The target was an ABM domain-containing protein from Lacticaseibacillus.

Target sequence: MTNRIQTVFGTQAVLRTLLHNQDQQFLLAPSNHGADYALLDLSGTGKYAMPVSYRPIILTGQVALNEYIHFMHFGLTSDDVAVFEANMAKLIDQRDQYPGVGMMCLMREEGPEVNYMLMTSWLRGSNYFALKTTPAFKPLQAFTNRAASANGYFETGYKVVDPATLN

Starting nanobody (VHH), numbered sequentially rather than by an antibody scheme: QVQLVESGGGLVQPGGSLRLSCAASGFTVRDNDMYWVRQAPGKGPEWLSHMRRYSGGTKYTDSVKGRFTISRDNAKNTLYLQMNSLKPDDTAVYYCVALLKRPFKRFYWGQGTQVTVSS

In silico complex, binder last:
Amino acid sequence: MTNRIQTVFGTQAVLRTLLHNQDQQFLLAPSNHGADYALLDLSGTGKYAMPVSYRPIILTGQVALNEYIHFMHFGLTSDDVAVFEANMAKLIDQRDQYPGVGMMCLMREEGPEVNYMLMTSWLRGSNYFALKTTPAFKPLQAFTNRAASANGYFETGYKVVDPATLN
Amino acid sequence: QVQLVESGGGLVQPGGSLRLSCAASGFTVRDNDMYWVRQAPGKGPEWLSHMRRYSGGTKYTDSVKGRFTISRDNAKNTLYLQMNSLKPDDTAVYYCVALLKRPFKRFYWGQGTQVTVSS
Repeated sequence: MTNRIQTVFGTQAVLRTLLHNQDQQFLLAPSNHGADYALLDLSGTGKYAMPVSYRPIILTGQVALNEYIHFMHFGLTSDDVAVFEANMAKLIDQRDQYPGVGMMCLMREEGPEVNYMLMTSWLRGSNYFALKTTPAFKPLQAFTNRAASANGYFETGYKVVDPATLN
Repeated sequence: QVQLVESGGGLVQPGGSLRLSCAASGFTVRDNDMYWVRQAPGKGPEWLSHMRRYSGGTKYTDSVKGRFTISRDNAKNTLYLQMNSLKPDDTAVYYCVALLKRPFKRFYWGQGTQVTVSS
């Protein structure tokens, strides 16, 4: 079981130089024009000078090349933790019911802030958007409705790049 | 759109000096922690220096302390690394890195500039 997940952001060109383990490193192309590329490292052993690191809480499924990945960032308070984690566990327990699902991973950012990331992967982006309409997602809507606050909620979408298609 | 563009690299003899620049856009350099990182051939990235947001407080890794100086020009939104007493072991690609906290916490890397120290 991976004990640490790491992310690095930047241009495609710079992130390509950091790839050395194709089985556990994923280059993520942003869905929005002008947004940053991401490097996702599931190995727990990446030697990055300046990563953002996460501790996985719940990890199920797998990421594959050419899949859609969605990051949901939640800035919470200590009072939110028990309810938030319980609702996330219920969402993730139903993973096998979600059409097109790959990985679902709830993770806690290392450091003093109460920051979570839910990473999900899907055959297509439309599968992700369907998740948000499910009854299992409804208890989490209060946390996503905090998007207007500076420490609230933000989400980004990506496609996993096939290294064989890089020039 | 966030962008970091490093420049000022090149070929220099041992004992020489270079000044690297990092032009930033899409965020304010003064408002964010800024870093210099290098990656030598066949090695992993190495943290070199940090400038703290607002105060401008600085820190350096031991191998460059006393030889390298991080600075910024807030009017030009630009970070600098003055490198003196260069050694062949300083040969690397040098990256400017920003800690961006909005809309979520991430370290953003520039494209890098090559520094080669050779006779």

All structures and binding outcomes here were computed, and none was tested experimentally.

## Variant 1

The prediction was that G57D + F107L greatly weakened binding. In the starting design, binder Phe107 in CDR3 lay against target Met50, Pro51 and Val52 and formed a backbone hydrogen bond with target Phe9. Gly57 in CDR2 had no lasting contact. The variant could not be placed reliably, leaving the cause unclear, and the starting design remained the incumbent.

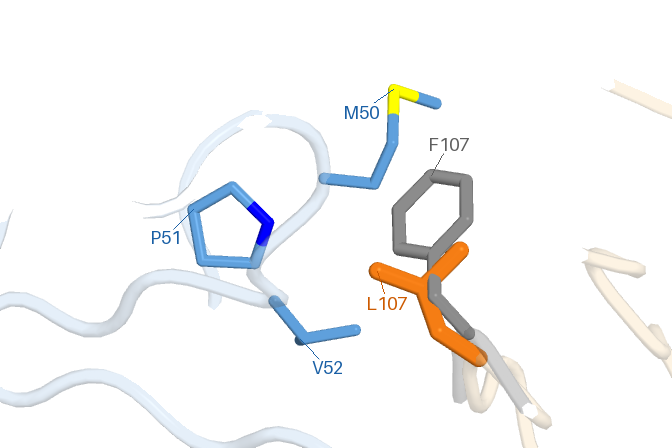
F107L overlaid on the earlier pose near target Met50, Pro51 and Val52, with the old side chain gray, the new one orange and target residues blue. Here and below, any dashes link polar atoms that lie close in one sampled model; some don't hold up in repeat predictions, and the text doesn't count them.

## Variant 2

Predicted binding for R102K + F107L was far stronger than for the incumbent. The smaller Leu107 kept only target Met50, while CDR3 position 102 went from grazing target Ala150 to grazing Glu113.

The binder shifted, giving up the contacts of its Val37, Val97 and Pro103 with target Ala49, Met50 and Phe154, respectively. In exchange, framework Gln39 and Pro45 settled against Val14 on a target helix, and Gln39 hydrogen-bonded to Thr17. This new seating may explain the gain. Leucine at 107 was evidently tolerable, which cast suspicion on G57D in variant 1. Both replacements were carried forward.

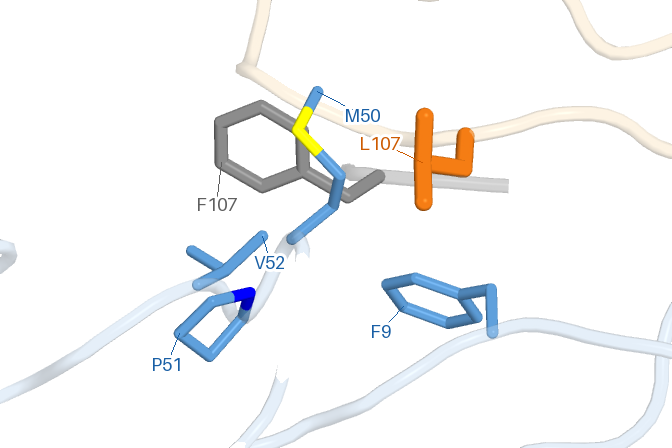
F107L beside target Phe9, Met50, Pro51 and Val52.

## Variant 3

F104Y + R106K appeared in the model to bind far less strongly than the incumbent, and gave no dependable pose. In the incumbent's CDR3, Phe104 nestled among target His73, Phe74, Gly75, Asn115, Gly152, Tyr153 and Phe154. Arg106 rested on target Phe9 and Phe154 and hydrogen-bonded to Tyr158. Tyrosine's hydroxyl may have crowded the pocket, and lysine lacks arginine's flat guanidinium group, which suits aromatic neighbors.

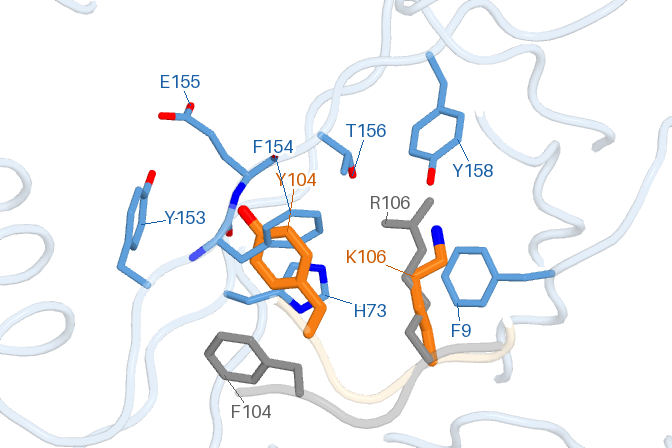
F104Y + R106K overlaid on the earlier pose, with target Phe9, His73, Phe154 and Tyr158 among the residues drawn.

## Variant 4

After P103L + F104Y, the binder was predicted to hold far more loosely, with no reliable placement. Binder Pro103 had only brushed target Asn115, Asn151 and Gly152, but its rigid ring may have helped aim Phe104 into the pocket. Losing that constraint could not be separated from adding the hydroxyl.

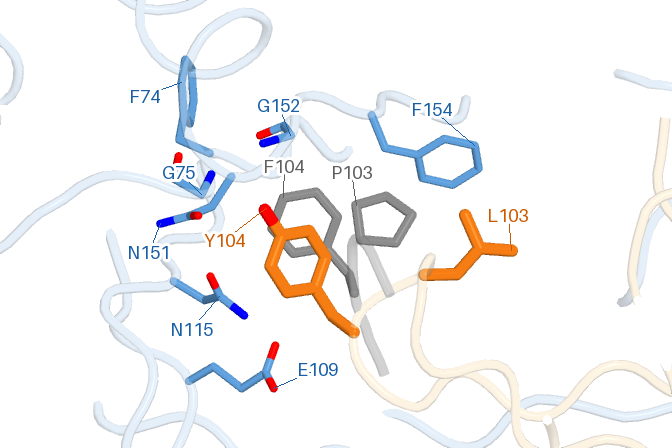
P103L + F104Y overlaid on the earlier pose near target Phe74, Asn115, Asn151 and Phe154.

## Variant 5

F104H + L107E was expected to weaken binding severely. Histidine put a smaller, polar ring in place of the pocket-filling Phe104, and glutamate put a charge where Leu107 had met target Met50. Either could have disrupted nonpolar packing, though no trustworthy pose emerged to show it.

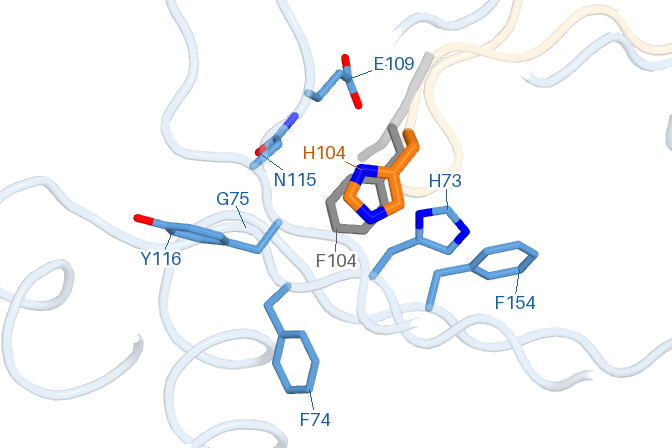
F104H overlaid on the earlier pose near target His73, Phe74, Asn115 and Phe154.

## Variant 6

With Y35H + Y108T, the computed verdict was a large impairment. In CDR1, His35 still touched target Met50, as Tyr35 had. In CDR3, Thr108 hydrogen-bonded to target Asp36, whereas Tyr108 had only skimmed Asp36 and Phe154. However, the binder moved, its Arg106 leaving target Phe154 and its Trp109 no longer resting on Asp36. The new hydrogen bond apparently did not make up for the disturbed packing.

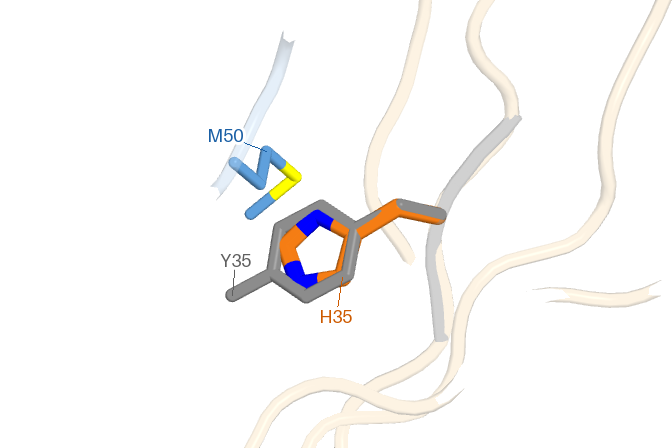
Y35H beside target Met50, with the old binder overlaid on the new pose.

## Variant 7

The model suggested that F104Y + Y108N sharply weakened binding, and it offered no firm pose. Asparagine removed a ring that had only lightly touched target Asp36 and Phe154. Tyr104 had now fared badly with three different partners, making its hydroxyl the likelier problem.

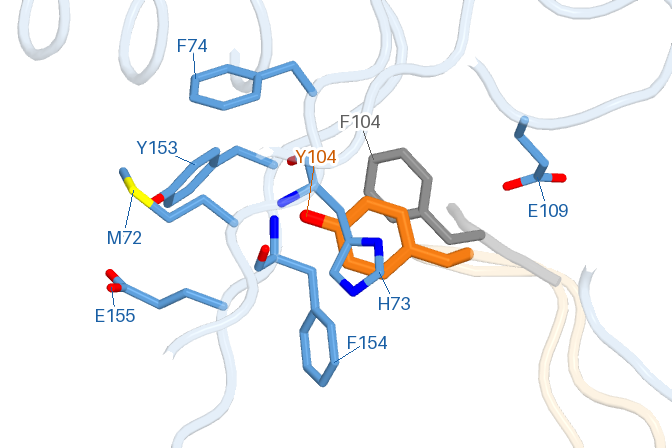
F104Y overlaid on the earlier pose near target His73, Phe74, Tyr153 and Phe154.

## Variant 8

Modelled binding for L99N + K105R was lower than for the incumbent. Both positions lay in CDR3. Arg105 kept the lysine's contact with target Val52 and added a salt bridge to Glu109. Asn99 still touched target Met50, but a polar amide suits methionine less well than leucine does, which may have outweighed the salt bridge.

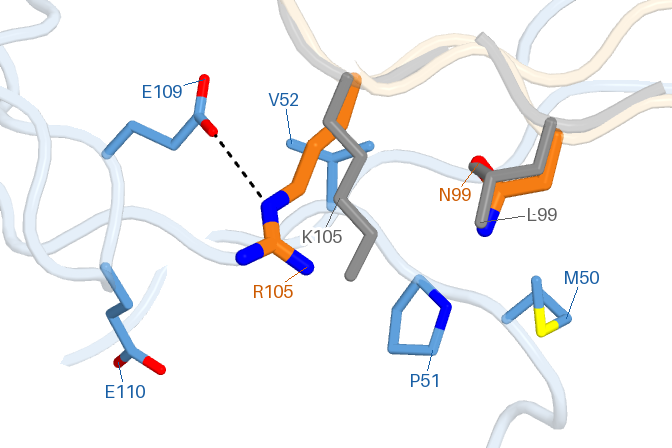
L99N + K105R beside target Met50, Val52 and Glu109.

## Variant 9

F104L + R106K seemed, by prediction, to bind much less strongly than the incumbent and could not be positioned with confidence. Leucine was still hydrophobic but lacked the broad ring Phe104 had presented to target His73, Phe74 and Phe154. Lysine may also have been a poor substitute for Arg106 against target Phe9 and Tyr158.

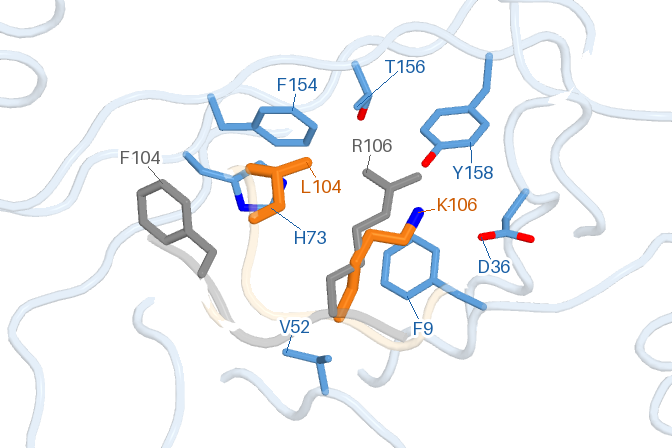
F104L + R106K overlaid on the earlier pose near target Phe9, His73, Phe154 and Tyr158.

## Variant 10

After R30S + R52E, the binder was predicted to hold more tightly. Neither position 30 in CDR1 nor position 52 in CDR2 had a persistent target contact before or after, so contacts did not explain the gain. Reduced positive charge or altered loop preferences may have contributed. This variant became the incumbent.

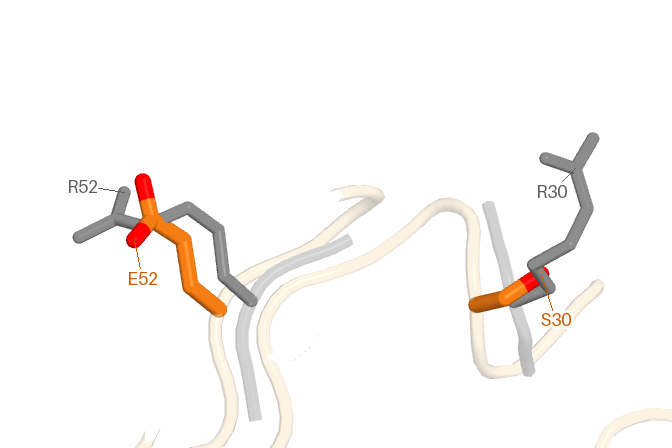
R30S + R52E, with no target residue near enough to draw.

## Variant 11

E52R + L107F, which restored two starting residues, was expected to weaken binding greatly. Binder Arg52 stayed clear of the target, like the glutamate before it. Phe107 reached beyond target Met50 to Pro51 and Val52 again, and the pose shifted.

Binder Pro103, Phe104 and Lys105 gained contacts with target Phe154, Phe9 and Glu109, respectively. Meanwhile, framework Gln39 and Pro45 lost target Val14, and Trp47 lost Ala49. The larger ring plausibly favored CDR3 contacts at the framework's expense.

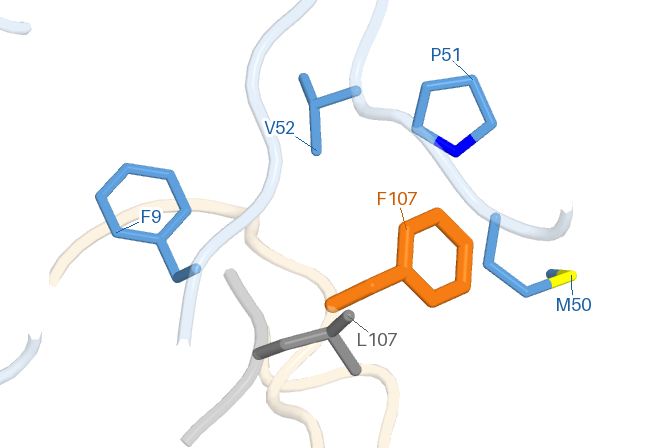
L107F beside target Phe9, Met50, Pro51 and Val52.

## Variant 12

For F104Q + L107N, the predicted verdict was severe impairment. Of the target residues around Phe104, Gln104 retained only His73 and Phe154. Asn107 kept target Met50, added Val8 and Pro51, and hydrogen-bonded to the backbones of Phe9 and Met50. The binder shifted and picked up some contacts, but its Gln39 and Pro45 left the target helix. The extra hydrogen bonds seemed a poor trade for the pocket and helix contacts.

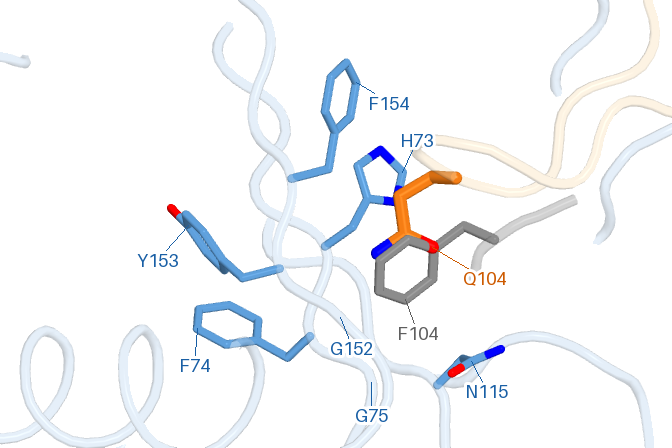
F104Q beside target His73, Phe74, Asn115, Tyr153 and Phe154.

## Variant 13

The calculation indicated that L107F + Y108S greatly weakened binding. Ser108 turned a faint contact with target Asp36 into a hydrogen bond, and Phe107 again spread across Met50, Pro51 and Val52. As in variant 11, the pose shifted and CDR3 gained contacts, while the framework stopped packing against target Val14 and lost its Trp47 contact with Ala49. The repetition pointed to Phe107 as the likely cause of the shift.

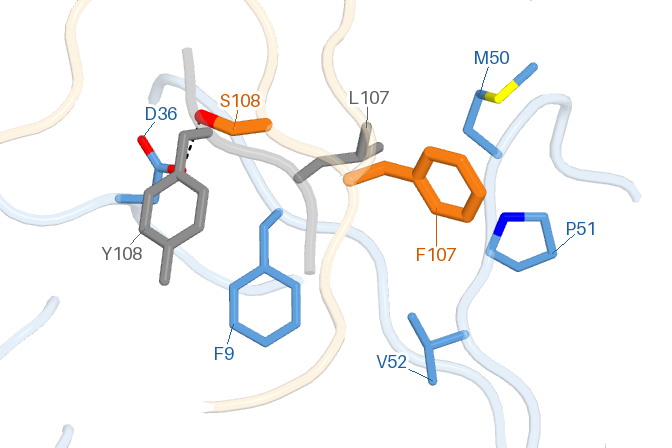
L107F + Y108S beside target Phe9, Asp36, Met50, Pro51 and Val52.

## Variant 14

Predicted binding for N32H + L100F was higher than for the incumbent. Neither position 32 in CDR1 nor position 100 in CDR3 engaged the target consistently in either design, and binder Arg106 even lost its hydrogen bond to target Tyr158. The contacts gave no reason for the improvement, although the new rings might have steadied the loops. Both replacements were kept.

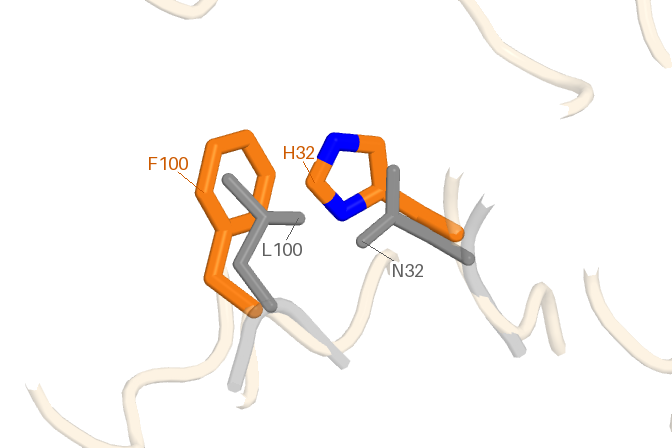
N32H + L100F, with no target residue within drawing range.

## Variant 15

F104L + L107F appeared in the model to bind far less strongly than the incumbent, without a credible pose. It removed the aromatic ring from the Phe104 pocket and enlarged Leu107, which by then lay against target Phe9 and Met50. Both replacements had accompanied earlier losses, so both may have contributed.

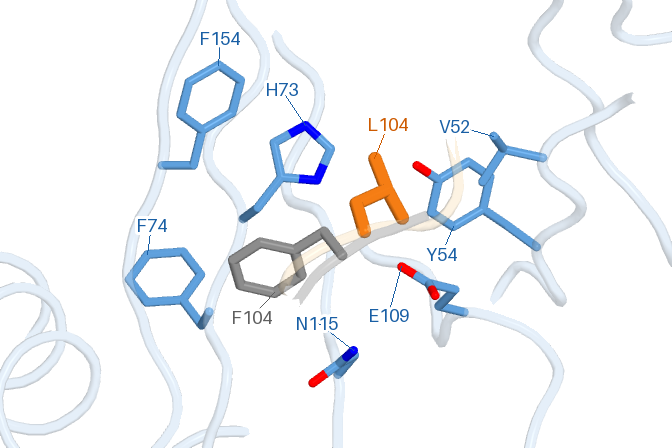
F104L overlaid on the earlier pose near target His73, Phe74, Asn115 and Phe154.

## The final design and the target's preferences

Variant 14 was the best overall, carrying R30S + N32H + R52E + L100F + R102K + F107L. It had a confidently modelled interface and was predicted to bind far better than the starting design.

Final sequence: QVQLVESGGGLVQPGGSLRLSCAASGFTVSDHDMYWVRQAPGKGPEWLSHMERYSGGTKYTDSVKGRFTISRDNAKNTLYLQMNSLKPDDTAVYYCVALFKKPFKRLYWGQGTQVTVSS

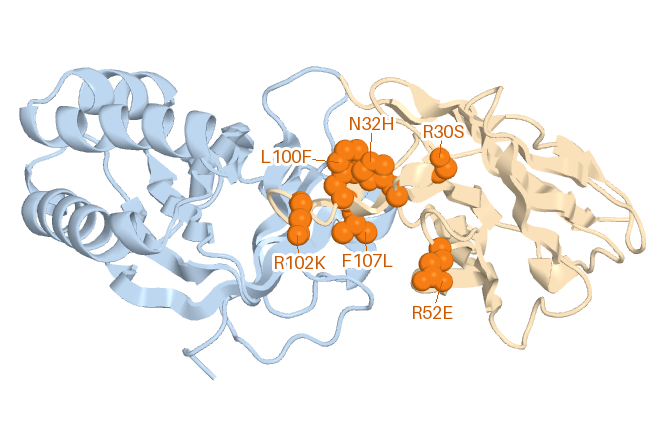
The final complex, with the target pale blue, the binder pale orange and side chains that differ from the start as orange spheres.

The predictions favored phenylalanine at binder position 104, in the pocket lined by target His73, Phe74 and Phe154. Every variant with tyrosine, histidine, leucine or glutamine there fared far worse, although each carried a second replacement. They also favored hydrophobic cover for target Met50, supplied by binder Tyr35, Trp47, Leu99 and Leu107. Leucine at 107 went with a pose in which framework Gln39 and Pro45 joined Tyr95 and Trp109 against target Val14.

Around this core, binder Arg106 lay on target Phe9 and Phe154, Lys102 formed a salt bridge with Glu113, Gln39 hydrogen-bonded to Thr17, and Trp109 hydrogen-bonded to the backbone of Phe9. Positions away from the interface offered further predicted gains, for unclear reasons.

The predictions argued against replacing Phe104, putting phenylalanine or polar side chains at 107, and trading nonpolar packing for an extra hydrogen bond or salt bridge. More contacts in CDR3 did not help when the framework lost its hold on the target helix.